Designing a minibinder for an AsnC/Lrp ligand binding domain

A glutamate projects from an exposed strand, a negative charge in a site rich in leucine, valine and threonine. It belongs to our target, an archaeal protein containing the ligand binding domain of the AsnC/Lrp transcription regulators. Every structure and binding effect here is computed, and none of the binders has been made or tested.

The target sequence is: MVKGASYVKGDRGVRAYIFIETKPGTSEEVVKKIKERVKEVVQADSIYGRFDAIILIEAPDLESLNEIVYKVIEKDSNIIHTETSLVLSGED

Our 72-residue starting binder is: SPNSNNLNLIVEVKVEQDGKPVVPVSDARIGNREDLEKFKERVRRMIEEYGLSEELIDRVEEAYEVMMRPRQ

This is the structural model for those sequences.
């Protein structure tokens, strides 16, 4: 019996953490806009450290994730740099 | 383009060794095909060590092709 099949449809998408560097003092505004504009955002926070914000995205496929990343980057002048960490799980 | 985006790929696998769960992880920053090919070799060794599916290599390749292709 395939146990995972009964719950897996929502888990078949792609999961990524996007780390964002913003202009000084703008990270909360950036996070607010991302949460308003990107329905695939599961979690978004302003943070301290090397990056100023982190977002967790669950998208239906890699193409959708790629479009979100570029839309986010190209549409917000307060974003200086992003790093996308894409998680690929084996056996799961 | 004033913004930039870098890609990190993370391969995380849950396996059991000697009755204990272990979670081997391999990750790399990927800036070009050379980086990808080096990472794929690390994943191949992980596949061999833990008896994993070769499908992981295909998934790594697909992620690169989608996420690293030129835009505009």
């Amino acid at each position: 019996m395939v146990k995972g099949a009964s719950y897996v449809k929502g888990d078949r998408g792609v999961r990524a953490y996007i780390f964002i560097e913003t202009k000084p003092g703008t990270s909360e505004e950036v996070v607010k806009k991302i949460k308003e504009r990107v329905k695939e955002v599961v979690q978004a926070d302003s943070i301290y450290g090397r990056f100023d914000a982190i977002i967790l995205i669950e998208a239906p496929d890699l193409e959708s994730l790629n479009e979100i990343v570029y839309k986010v980057i190209e549409k917000d002048s307060n974003i200086i740099h992003t790093e996308t960490s894409l998680v690929l799980s084996g056996e799961d | 383009s004033p913004n930039s985006n870098n890609l990190n790929l993370i391969v995380e696998v849950k396996v059991e060794q000697d009755g204990k769960p272990v979670v081997p992880v391999s990750d790399a920053r990927i800036g070009n095909r050379e980086d990808l090919e080096k990472f794929k070799e690390r994943v191949r060794r992980m596949i061999e060590e833990y008896g994993l599916s070769e499908e992981l290599i295909d998934r790594v390749e697909e992620a690169y092709e989608v996420m690293m292709r030129p835009r505009q």

The binder's first strand pairs, backbone to backbone, with the target from Thr82 to Gly90, passing that glutamate, Glu83. Its second helix rests against the target helix carrying Leu62, Leu65 and Asn66. We compare each trial with the parent sequence, meaning the best design so far.

We begin with L9Y, and the modelled interface deteriorates sharply. Leu9, on the binder's pairing strand, lies against target Leu86, while the tyrosine variant cannot be placed reliably. A large ring with a polar tip probably fits poorly here.

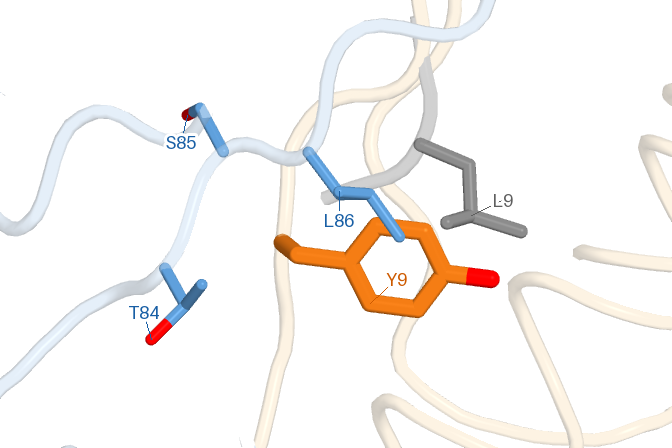
L9Y overlaid on the parent's pose near target Thr84, Ser85 and Leu86, with the old side chain gray, the new one orange and the target blue. Each close-up shows one of several predicted models, with close polar atoms joined by dashes; the description keeps to bonds found in a majority of the models.

Next come N8T, V11K and L52I, whose predicted effect is strongly negative. In the parent, Asn8 hydrogen bonds to target Glu83 and Ser85, Val11 grazes target Leu88, and loop residue Leu52 makes no lasting contact. The variant has no dependable pose, so we cannot divide the blame.

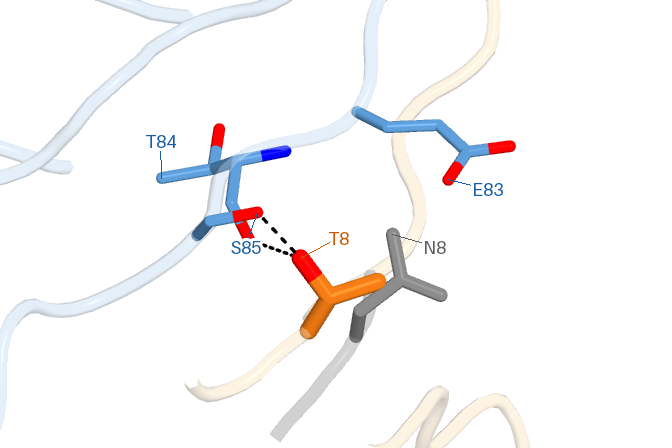
N8T beside target Glu83, Thr84 and Ser85.

On the binder's second helix, V66R is computed to be highly unfavorable. The valine nestles against target Leu62, Glu63 and Asn66, and with arginine no convincing complex emerges. Even with a glutamate nearby, a long charged chain may not fit between the helices.

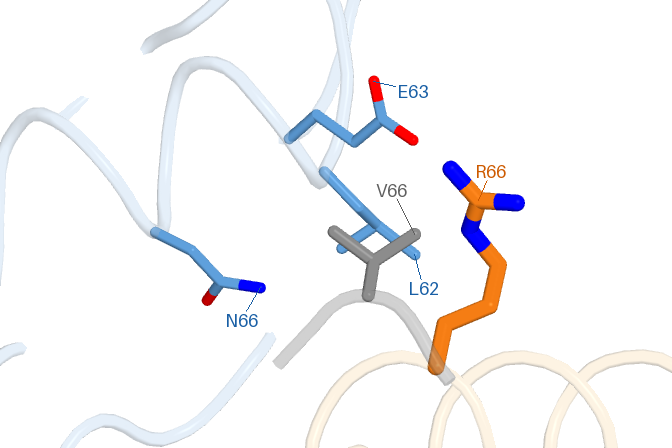
V66R beside target Leu62, Glu63 and Asn66.

With V11R, we expect a much weaker binder. Val11 only brushes target Leu88, yet replacing it leaves the binding arrangement uncertain. Positive charge may be unwelcome beside that leucine, which would also fit the trial containing V11K.

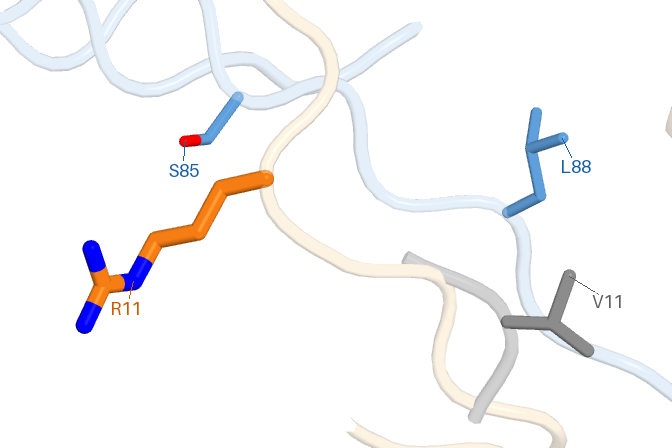
V11R overlaid on the parent's pose, near target Ser85 and Leu88.

The predicted effect of I10Q is negative. Glutamine keeps the backbone hydrogen bonds to target Leu86 and Leu88 but loses isoleucine's packing against Val87, and binder Leu7 loses contact with target Thr84. Strand pairing apparently benefits from side-chain packing on top.

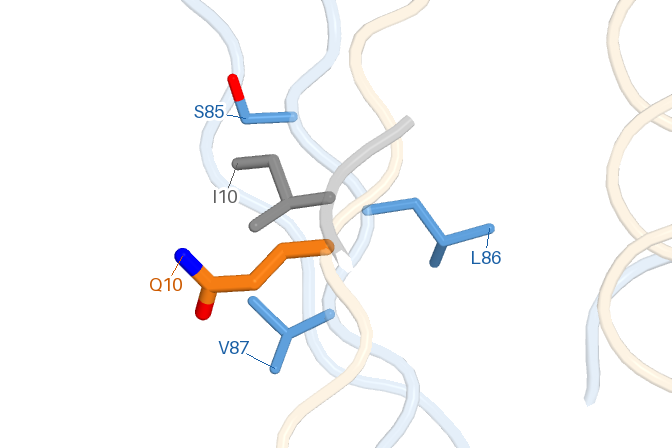
I10Q beside target Ser85, Leu86 and Val87.

When we combine L7Q, L9V and A63V, the modelled interface deteriorates badly. The parent's leucines lie against target Thr84 and Leu86, and its helical Ala63 sits just within reach of target Leu62, Leu86 and Leu88. Lost nonpolar contact or crowding could be responsible, but the variant offers no reliable pose to inspect.

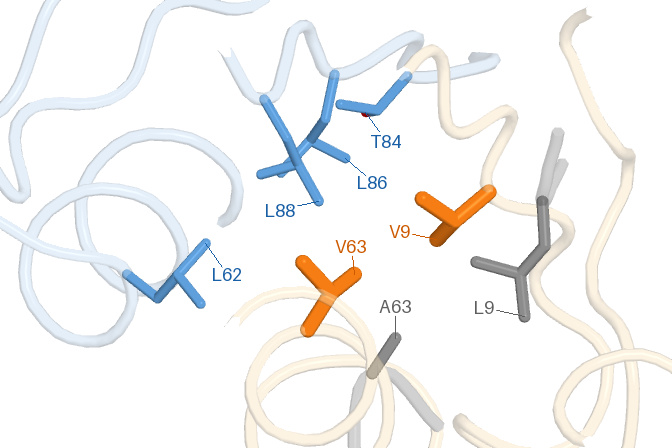
A63V and L9V among target Leu62, Thr84, Leu86 and Leu88.

With N5H, V13Q and R71H, the modelled interface improves. Binder position 5 gives up its hydrogen bonds to target Thr82 and Thr84, while Gln13 and His71, both in loops, preserve the contacts with target Gly90 and Tyr70 respectively. Binder Glu12 gains packing and a hydrogen bond with target Ser89. That may help, but no single change can take the credit. All three enter the parent sequence.

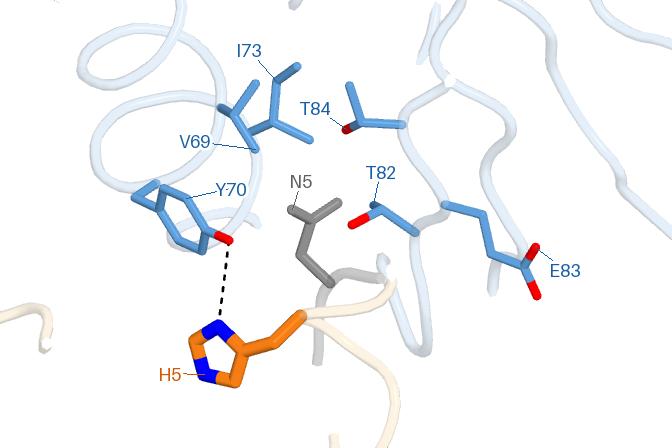
N5H near target Val69, Tyr70, Thr82 and Thr84.

K14E is computed to be neutral. In the new parent, this loop lysine only skims target Glu91, and glutamate finds no stable partner, so the charge here seems to matter little.

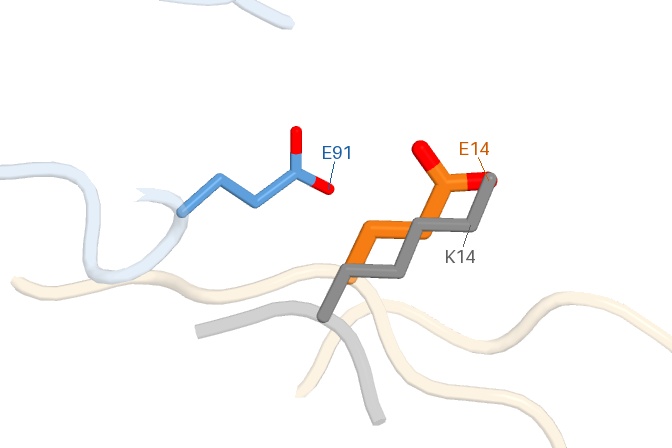
K14E near target Glu91.

A63M has a strongly negative predicted effect. Alanine contacts target Leu62, and methionine reaches Leu86 and Leu88 as well. Although binder His5 and Lys14 also gain contacts, Glu12 loses its packing and Arg59 its hydrogen bond with target Ser89, and binder Leu56 leaves target Gly90. The extra bulk may wedge the helix out of position, consistent with the trial containing A63V.

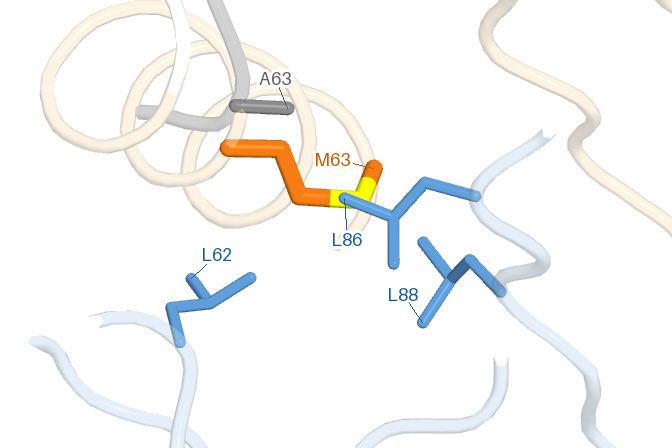
A63M among target Leu62, Leu86 and Leu88.

Together, S4H, N6R and Q13S leave the modelled interface about as good as before. His4 engages target His81 and Thr82 more closely than serine does. Arg6 keeps asparagine's contact with target Glu83 but approaches the target's like-charged Arg50, and Ser13 loosens the contact with target Gly90. Gains and losses may cancel, and the parent sequence stays.

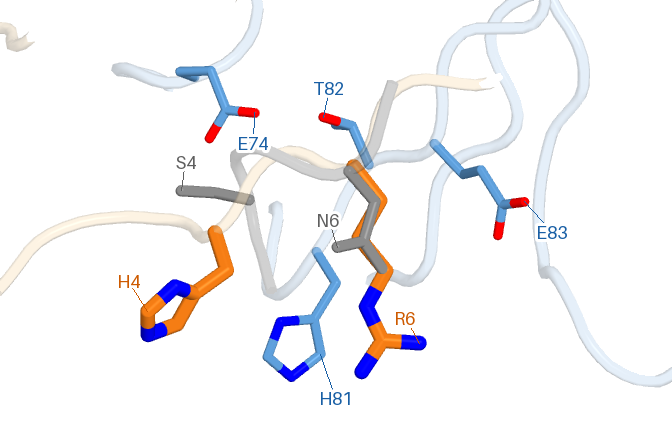
N6R and S4H near target Glu74, His81, Thr82 and Glu83.

The M67R variant is expected to be a far weaker binder. Methionine, on the second helix, lies against target Leu65 and Asn66. Arginine hydrogen bonds to Asn66 and reaches target Val69, but leaves Leu65. A new polar bond apparently cannot pay for putting charge in this largely nonpolar patch.

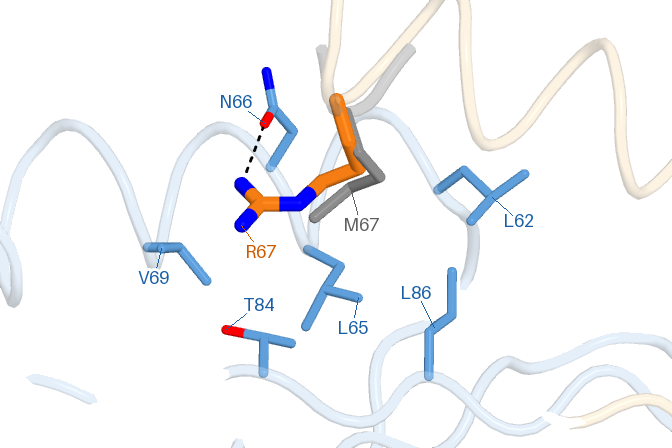
M67R near target Leu65, Asn66 and Val69.

For S4T, the predicted effect is negligible. Serine only lightly touches target His81 and Thr82, whereas threonine hydrogen bonds with both and with Ile80. These added contacts do not explain the flat result, and the change is not kept.

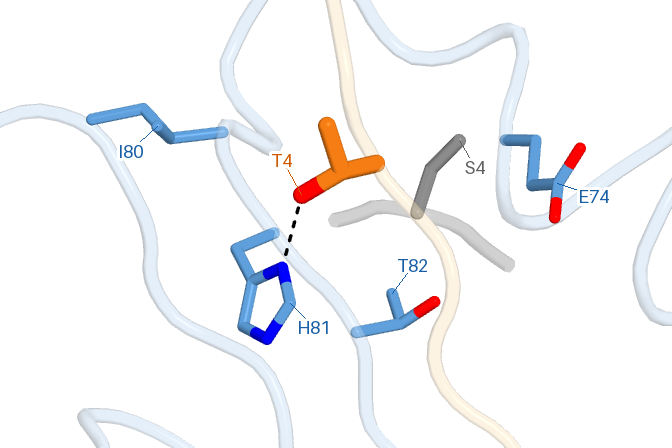
S4T beside target Glu74, Ile80, His81 and Thr82.

E62D is computed to make little difference. The shorter aspartate largely withdraws from target Leu62, which suggests that the packing of this helical glutamate is dispensable.

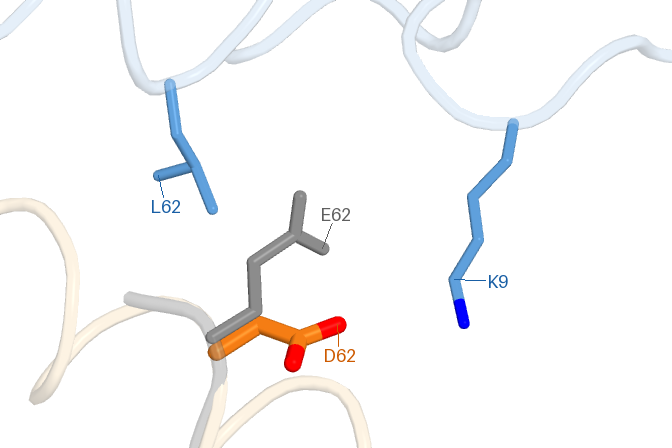
E62D near target Lys9 and Leu62.

The combination of I10K, E12D and R59P is computed to be unfavorable. Lys10 retains isoleucine's contacts, but Asp12, while still hydrogen bonded, loses glutamate's packing against target Val87 and Ser89. Pro59 loses arginine's hydrogen bond to the target's Ser89 backbone and may distort the binder helix, where Ala63 slips off target Leu62. Any of the changes could contribute.

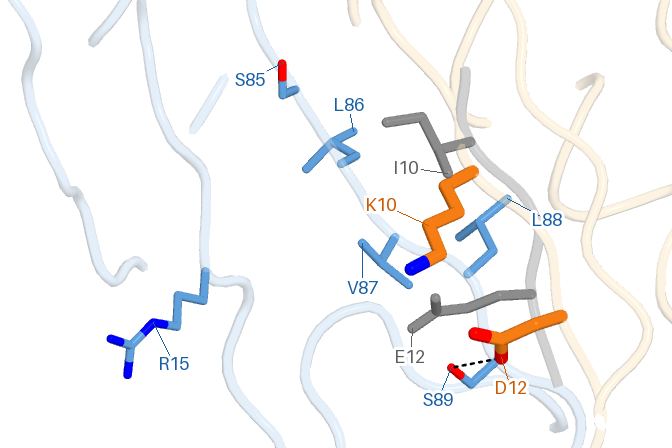
E12D and I10K near target Arg15, Val87 and Ser89.

With N3P, L9I and S53D, expected binding is essentially unchanged. Pro3 settles against target Glu74, Ile79 and Ile80, where asparagine only grazes His81, and binder position 53 stays peripheral. Ile9 packs against target Leu88 instead of Leu86, as binder Val11 loses its Leu88 contact. A similar-sized aliphatic residue thus seems tolerable at position 9, though we keep the parent sequence.

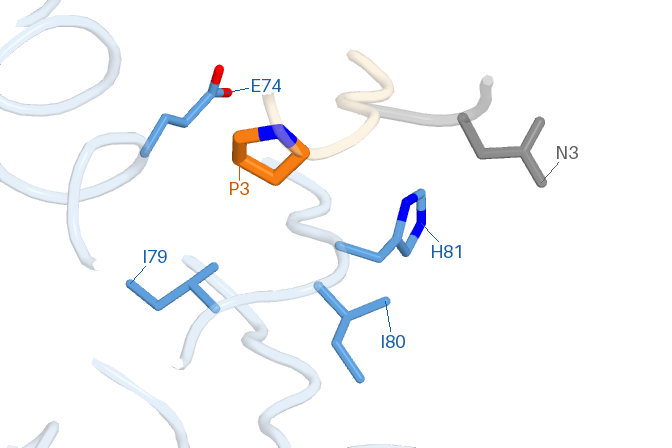
N3P, with the old binder overlaid on the new pose, near target Glu74, Ile79, Ile80 and His81.

K14H has a neutral predicted effect. Lysine's faint contact with target Glu91 disappears, as it does with glutamate, again suggesting an undemanding loop position.

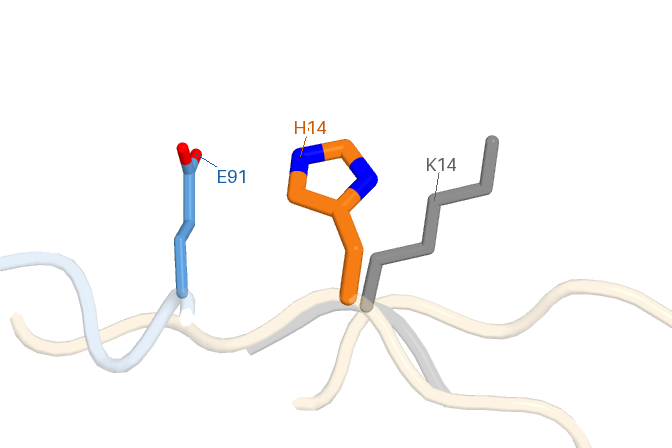
K14H near target Glu91.

With N8R, we expect a stronger binder. Arginine preserves asparagine's backbone bonds to target Thr84 and Leu86 and its packing against Ser85, but trades the Ser85 hydrogen bond for a salt bridge to Glu83. Binder Ala63 also gains contact with target Leu88. A long, positive side chain plausibly suits the acid on the neighboring strand, and the change joins the parent sequence.

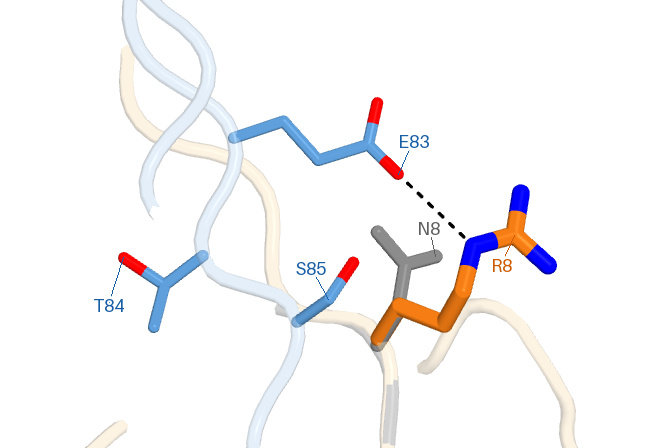
N8R beside target Glu83, Thr84 and Ser85.

After R29N, on the binder's fourth strand, the modelled interface deteriorates. Arg29 forms its own salt bridge with target Glu83, which the short, neutral asparagine scarcely reaches. That bridge appears to matter even with Arg8 present, and a new backbone hydrogen bond from binder Met67 to target Tyr70 does not compensate.

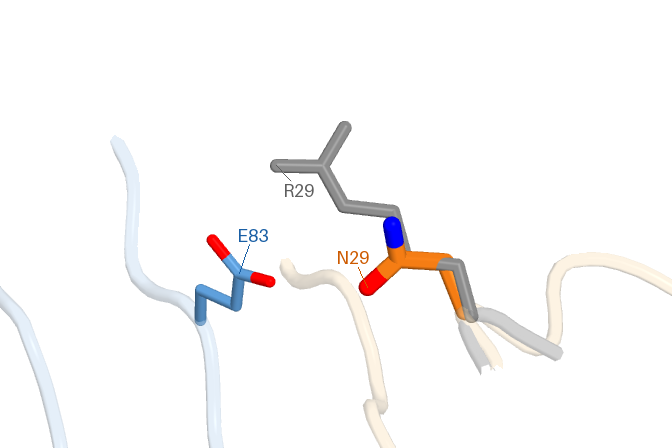
R29N near target Glu83.

The best design overall carries N5H, N8R, V13Q and R71H, and is expected to be a much stronger binder than the starting one.

Its sequence is: SPNSHNLRLIVEQKVEQDGKPVVPVSDARIGNREDLEKFKERVRRMIEEYGLSEELIDRVEEAYEVMMRPHQ

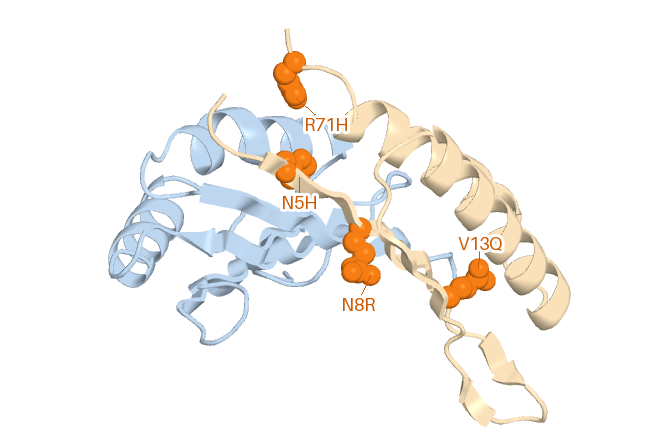
The final complex, with the target pale blue, the binder pale orange and the side chains that differ from the start as orange spheres.

So what does this target want? The predictions favor a binder strand paired along target Thr82 to Gly90, with arginines at binder positions 8 and 29 both meeting target Glu83. Along that strand they favor aliphatic side chains at positions 9, 10 and 11, against target Leu86, Val87 and Leu88. The best model also keeps Leu7 against target Thr84, Glu12 between target Arg15 and Ser89, and Arg59 bonded to the Ser89 backbone, although no trial isolates these binder residues.

On the binder helix, the predictions favor a small alanine at 63, a compact valine at 66 and a nonpolar methionine at 67, facing target Leu62, Leu65 and Asn66. Binder positions 4, 14 and 62 appear forgiving. The predictions argue against arginine at 11, 66 or 67, extra bulk at 9 or 63, glutamine at 10, and giving up the salt bridge at 29.